# Fitting a helical minibinder to ribosomal protein uL10

This site on the large ribosomal subunit protein uL10, from a Deltaproteobacteria bacterium, mixes leucine, isoleucine and valine side chains with charged residues and exposed backbone. A binder has to cover the nonpolar surface while leaving the polar groups access to water or a partner.

Target sequence: MNRQEKSQVVSKFHEKFARAKMAALIDFRGLTVSEATTVRNMLRETESEYHVLKNTLAKLALKDTMLEAVEEDFRGPTAVALTDFDPVGCAKALLQFAKKNEKFQLKAAVVEGKRIDREGIEALSKLPDKEVLLAQLLGVIQAPAARLLAQINAPASQIVGVLQARIDEEKEAGTEAEASA

Starting binder sequence: SSPLAQKILILMLQLRAMAKGKDSPEFNELMERAEKYYEELEKTDDPERQGEIAREIQSLMLQMFEIIN

Here is the predicted structure of the unmutated complex.
């Protein structure tokens, strides 16, 4: 690849990195061409792209983009999965493939400018049912789950209203006494 | 504070994904406010202030949840 071709590749990927909502870095050592094609197709279903790029070129392309947060993770054979639209769908596809293929290892990701680790990617991939998401939202302040269950029989709008009032009450009452861990 | 901030970021992203096709100006306003608090959460080192910010974000996320459900 000559200097002009390298410059075009860097410019192309800089544009992709600059517009991406999520980028995930993958160690793909030992992945076959057939396996790479499979993951590329799975990612396209979520409007995501899969690219293998030399680390030196990737480090040039990520300048002034959110991927600076994962610059240090460009070590060894590294592929990049990108999406402009659907971080959750992208994370799901990556993890589904990784479960079937031990050679495909997620290193880290950046989502909307913030680095997340493998555990964060796993959490992002699990778009929960509305009831589970509600429980997780309440778990941010570590409110007792028993009070939430007493309200589940109400319509969803009533449940959120009651839970909002509960949260406000806990803010006023010095808040951490029940939720400490 | 990084573990708390990461949990909140994931929840905000999950709310946005759940809201796909259902979001509204009201939802977007709440999300913008939550994002501003999130930025403040990352800048503060004070655990007490972090807790206050997390509660504000939680309140906004619950309102967003109500709008889409």

All structures and binding outcomes here are computed predictions, with no measurement behind them.

The 69-residue binder meets the target mainly through helices 1 and 3. Below, residues numbered up to 69 are the binder's, and all higher numbers are the target's. Each mutant makes one substitution in the reference, the best design so far, and is compared with it.

## The central faces of helices 1 and 3

Asparagine in place of Gln58, on helix 3, makes predicted binding far weaker. The glutamine hydrogen-bonds to the backbone of target Leu137 and Leu138 and rests against Val140 and Ile141. The shorter amide may sit poorly here, but the mutant has no reliable pose to show why.

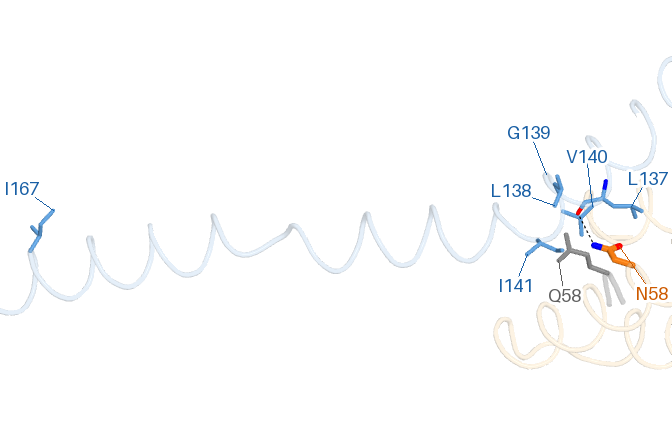
Asparagine (orange) in place of Gln58 (gray), with target Leu137, Leu138, Val140 and Ile141 in blue. These views use one predicted model apiece and draw its polar contacts as dashes; the description keeps to bonds found in a majority of the models.

With phenylalanine in place of Gln14, on helix 1, predicted binding is stronger, and this mutant becomes the reference. Hydrogen bonds to the backbone of target Ala123 and Lys126 give way to a ring lying against Leu124, Lys126, Leu127, Pro128 and Leu133. Broader nonpolar burial probably outweighs both those bonds and the contacts that binder Leu15 and Met18 give up.

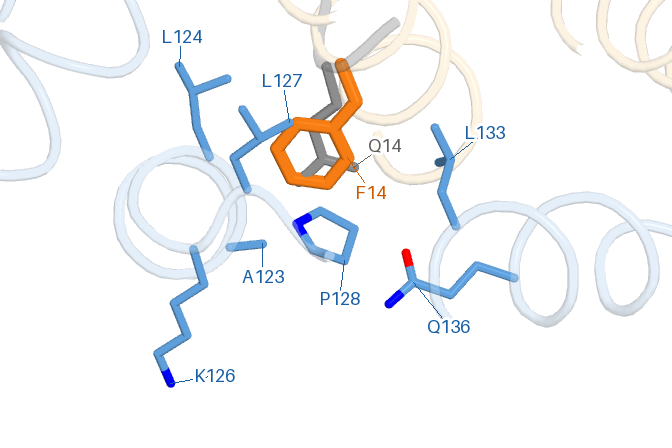
Phenylalanine in place of Gln14, among target Leu124, Lys126, Leu127, Pro128 and Leu133.

Isoleucine in place of Met61, on helix 3, scores far below the reference. Methionine lies against target Leu137, whereas the mutant cannot be placed with confidence. Both residues are nonpolar, so the stiffer, branched shape may be the difficulty.

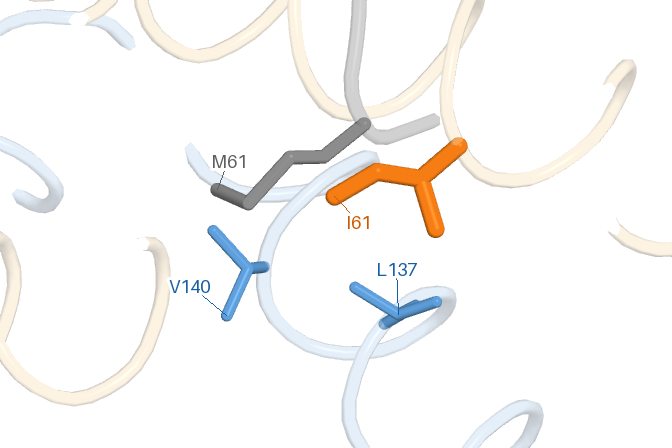
Isoleucine in place of Met61, beside target Leu137 and Val140.

Glutamate in place of Phe14 weakens predicted binding. It keeps target Leu127 and Pro128 but loses Leu124, Lys126 and Leu133, although binder Leu15 regains Leu133. A carboxylate, costly to remove from water, seems a poor replacement for the ring on this largely nonpolar patch.

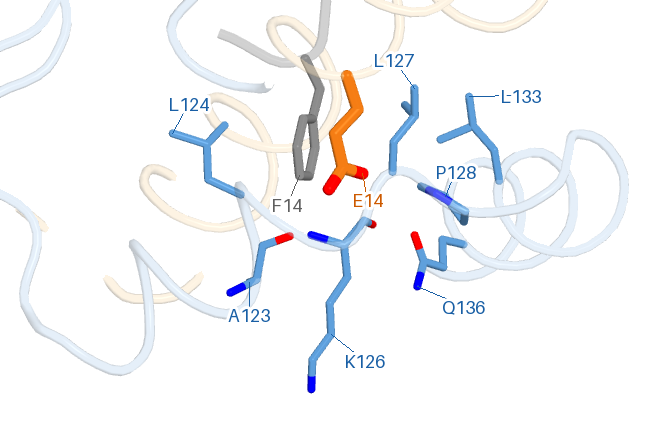
Glutamate in place of Phe14, among target Leu124, Leu127, Pro128 and Leu133.

Alanine in place of Gln58 scores about level with the reference, which keeps glutamine. The backbone hydrogen bonds vanish, but alanine still touches target Val140 and Ile141, while binder Leu62 gains Ile141 and Leu15 gains Leu133. The bonds appear replaceable, so their loss alone would not explain the asparagine result.

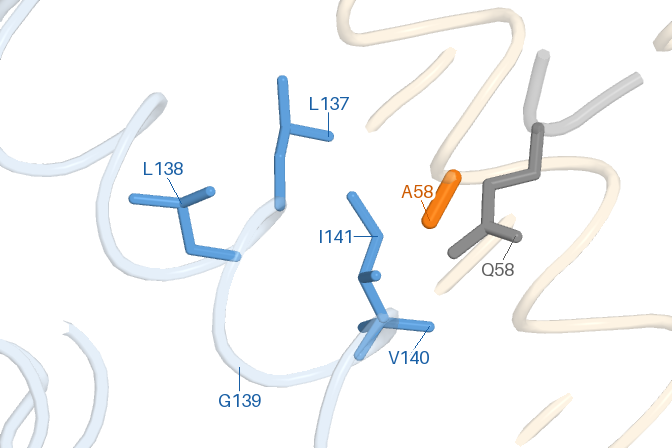
Alanine in place of Gln58, along target Leu137 through Ile141.

## Around target Lys114, Val140 and Ile141

Predicted binding hardly changes with glutamate in place of Arg55, on helix 3, and arginine stays. Either residue touches target Ile141, and glutamate adds a salt bridge to Arg147. Competition from water may leave that ion pair with little net value.

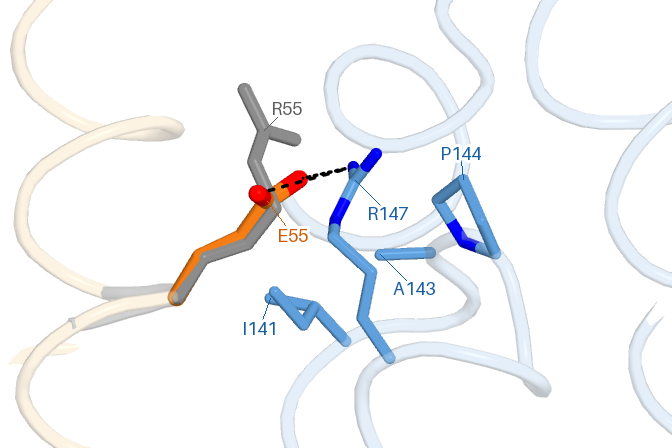
Glutamate in place of Arg55, near target Ile141 and Arg147, with the old binder overlaid on the new pose.

Methionine in place of Lys7, on helix 1, also scores about the same and is not kept. Lysine only grazes target Gln136, Gly139 and Val140. Methionine settles against Val140, apparently too small a gain in burial to matter.

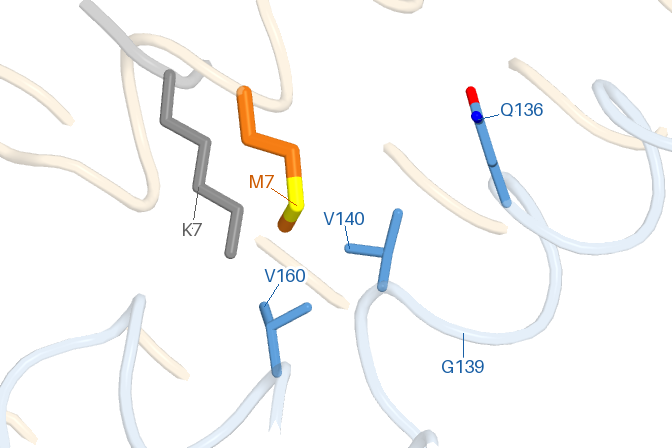
Methionine in place of Lys7, near target Gln136, Gly139 and Val140.

On helix 2, phenylalanine in place of Glu42 leaves predicted binding essentially unchanged, and the reference stands. A marginal contact with target Lys114 becomes a closer one, but the ring may simply trade charge attraction for packing.

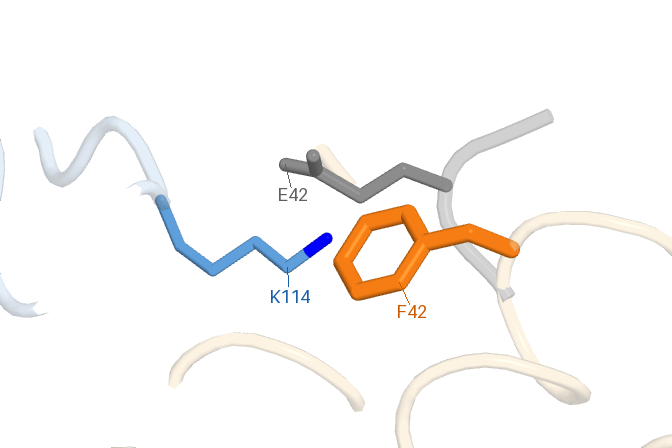
Phenylalanine in place of Glu42, beside target Lys114.

Lysine in place of Leu9, on helix 1, scores far below the reference. Both side chains lie against target Lys114, so the partner is the same and the chemistry differs. Leucine can cover that lysine's hydrocarbon stem, whereas another positive charge probably repels its tip.

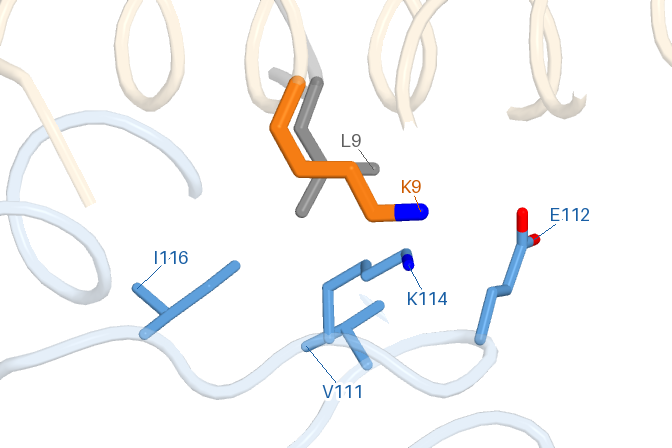
Lysine in place of Leu9, near target Val111, Glu112, Lys114 and Ile116.

Methionine in place of Gly51, on helix 3, scores above the reference and is carried forward with Phe14. Glycine has no consistent contact, while methionine reaches target Ile141 and Pro144, and binder Leu11 picks up Val140. The likely benefit is a larger nonpolar interface, perhaps helped by methionine's greater preference for a helix.

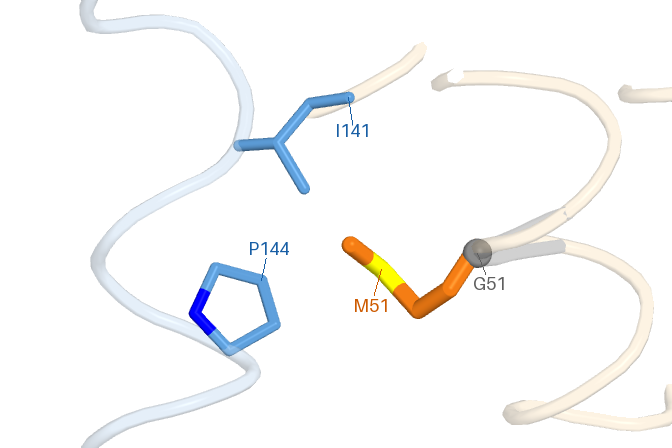
Methionine in place of Gly51, near target Ile141 and Pro144, with the old binder overlaid on the new pose.

## Along helix 1

Predicted binding is weaker with valine in place of Lys7. In this reference the lysine rests on target Val140, which valine scarcely reaches. Binder Ile10 and Tyr38 lose their contacts with Gly120 and Lys114, though Lys20 gains a salt bridge to Asp86. Given the earlier tolerance of methionine, length may matter more here than charge.

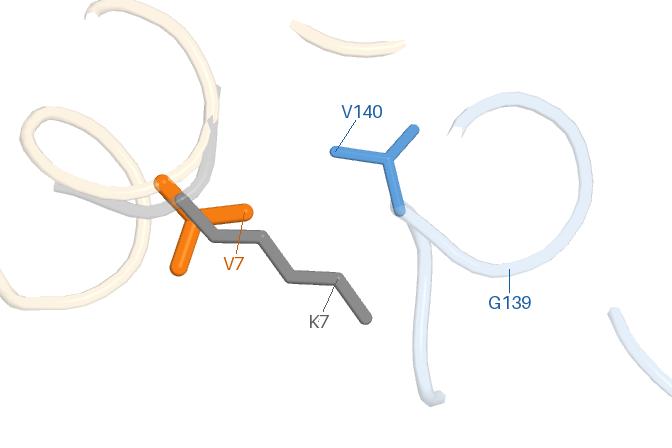
Valine in place of Lys7, beside target Gly139 and Val140.

Methionine in place of Leu13 scores below the reference. It meets the same target residues, Val111, Glu112 and Leu124, but neighboring Phe14 loses contact with Val88. The longer chain may disturb how the ring sits.

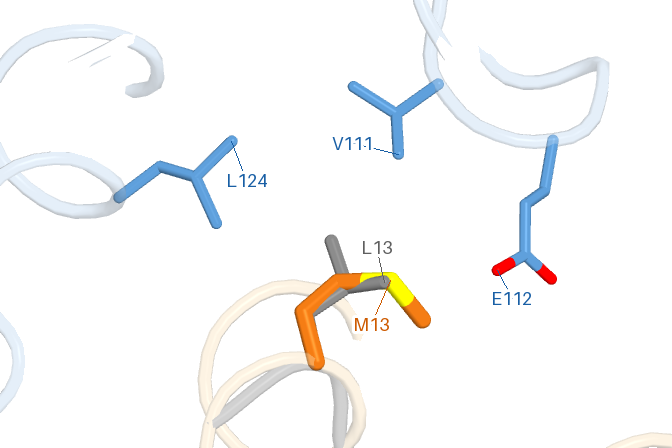
Methionine in place of Leu13, near target Val111, Glu112 and Leu124, with the old binder overlaid on the new pose.

With asparagine in place of Leu13, predicted binding is far weaker. No dependable pose emerges, so the new contacts are unknown. A polar amide would plausibly be ill suited to leucine's place against target Val111 and Leu124.

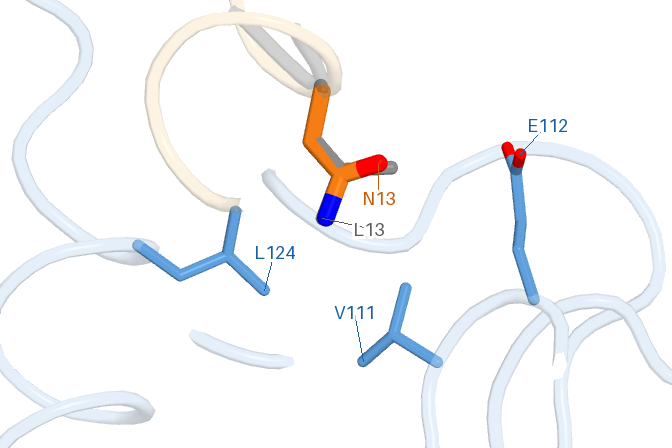
Asparagine in place of Leu13, near target Val111, Glu112 and Leu124, with the mutant overlaid on the earlier pose.

Lysine in place of Gln6 scores on a par with the reference and is not adopted. Glutamine touches target Ile116 and hydrogen-bonds to Asp117. Lysine holds neither contact, and binder Ile10 leaves Gly120, which suggests that these interactions contribute little.

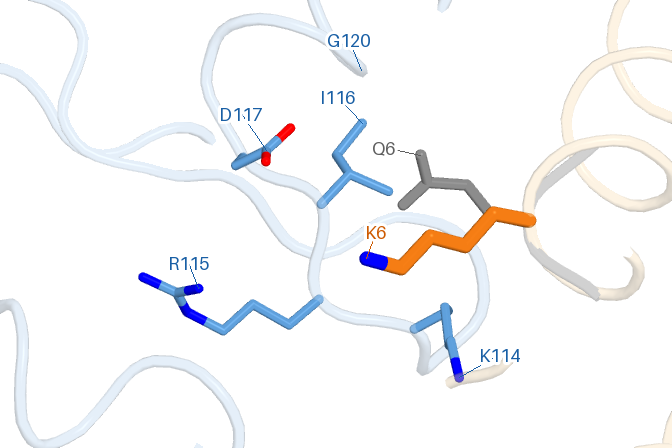
Lysine in place of Gln6, near target Ile116, Asp117 and Gly120.

Tryptophan in place of Ala17 gives weaker predicted binding. Alanine touches target Val88 and Leu127, and tryptophan keeps only the latter. Binder Leu13 loses Leu124 and Phe14 loses Val88 and Lys126, despite new contacts for Gln6 and Ile10. The bulky indole may lever this part of the helix away.

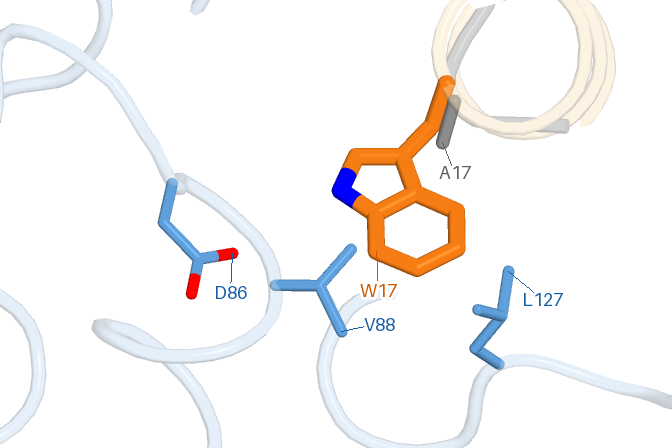
Tryptophan in place of Ala17, near target Asp86, Val88 and Leu127, with the old binder overlaid on the new pose.

## The Leu137 and Leu124 patches and the rim

Tryptophan in place of Gln58 scores far below the reference. The ring touches target Leu137, Val140 and Ile141 without the backbone hydrogen bonds, while binder Leu15 loses Leu137 and Met51 loses Ile141. Since alanine manages without those bonds, crowding is the likelier cause.

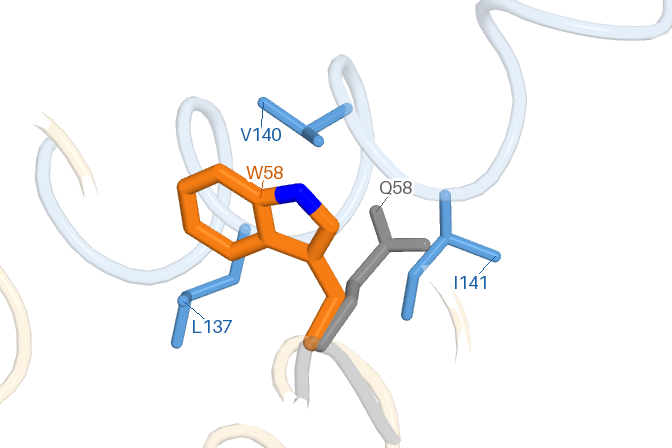
Tryptophan in place of Gln58, near target Leu137, Val140 and Ile141, with the old binder overlaid on the new pose.

Valine in place of Leu13 strengthens predicted binding and joins the reference. It keeps target Leu124 and exchanges Val111 and Glu112 for Pro87. Binder Lys7 gains a hydrogen bond to the Gly139 backbone, while Leu11 loses Val140. A compact nonpolar residue may let the helix seat more favorably.

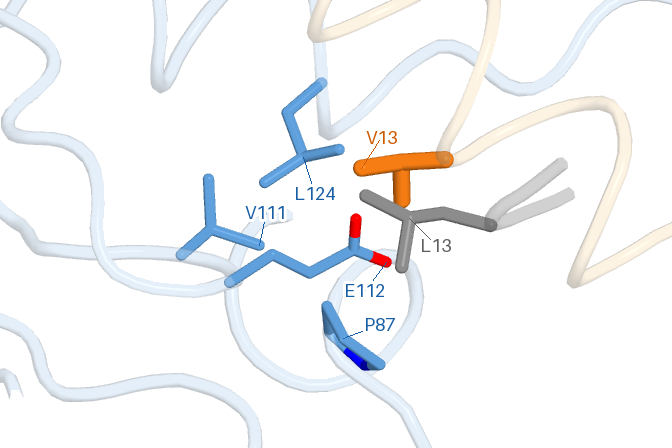
Valine in place of Leu13, among target Pro87, Val111, Glu112 and Leu124.

Aspartate in place of Glu66, on helix 3, makes no appreciable difference to predicted binding, so glutamate remains. Glutamate only brushes target Ile152, and aspartate keeps the charge with no lasting contact, as fits a peripheral position.

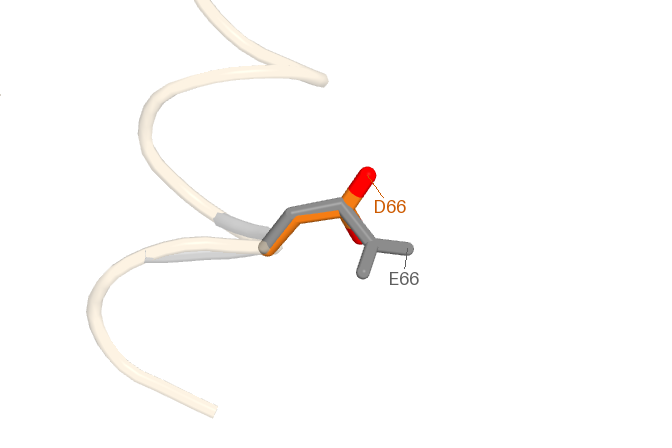
Aspartate in place of Glu66, with the old binder overlaid on the new pose and no target residue close enough to draw.

## The whole interface

The best design combines valine in place of Leu13, phenylalanine in place of Gln14 and methionine in place of Gly51. It scores far above the starting binder, and its interface is predicted with confidence.

Final binder sequence: SSPLAQKILILMVFLRAMAKGKDSPEFNELMERAEKYYEELEKTDDPERQMEIAREIQSLMLQMFEIIN

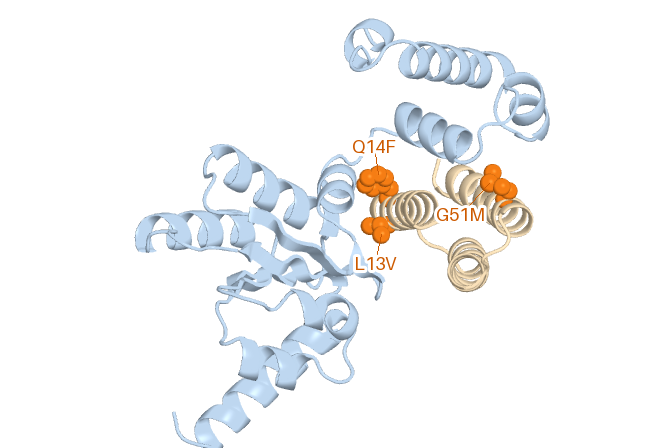
The final complex, with the target pale blue, the binder pale orange, and the Val13, Phe14 and Met51 side chains as orange spheres.

The predictions favor nonpolar side chains sized to their places. On helix 1, that means an aromatic ring at position 14 against target Leu124, Leu127, Pro128 and Leu133, flanked by compact residues at 13 and 17. Leucine suits position 9 beside Lys114, and a long side chain suits position 7. On helix 3, they favor methionine at 51 against Ile141, methionine at 61 against Leu137, and glutamine or alanine at 58. Binder Leu11, Leu15, Leu62 and Phe65 also cover Leu137, though no mutant tests them.

The substitutions at 6, 42, 55 and 66 barely move predicted binding, even when a hydrogen bond or salt bridge comes or goes. The choices to avoid, by these predictions, are positive charge at 9, negative charge at 14, a polar or longer residue at 13, branching next to the backbone at 7 or 61, asparagine at 58, and tryptophan's bulk at 17 or 58.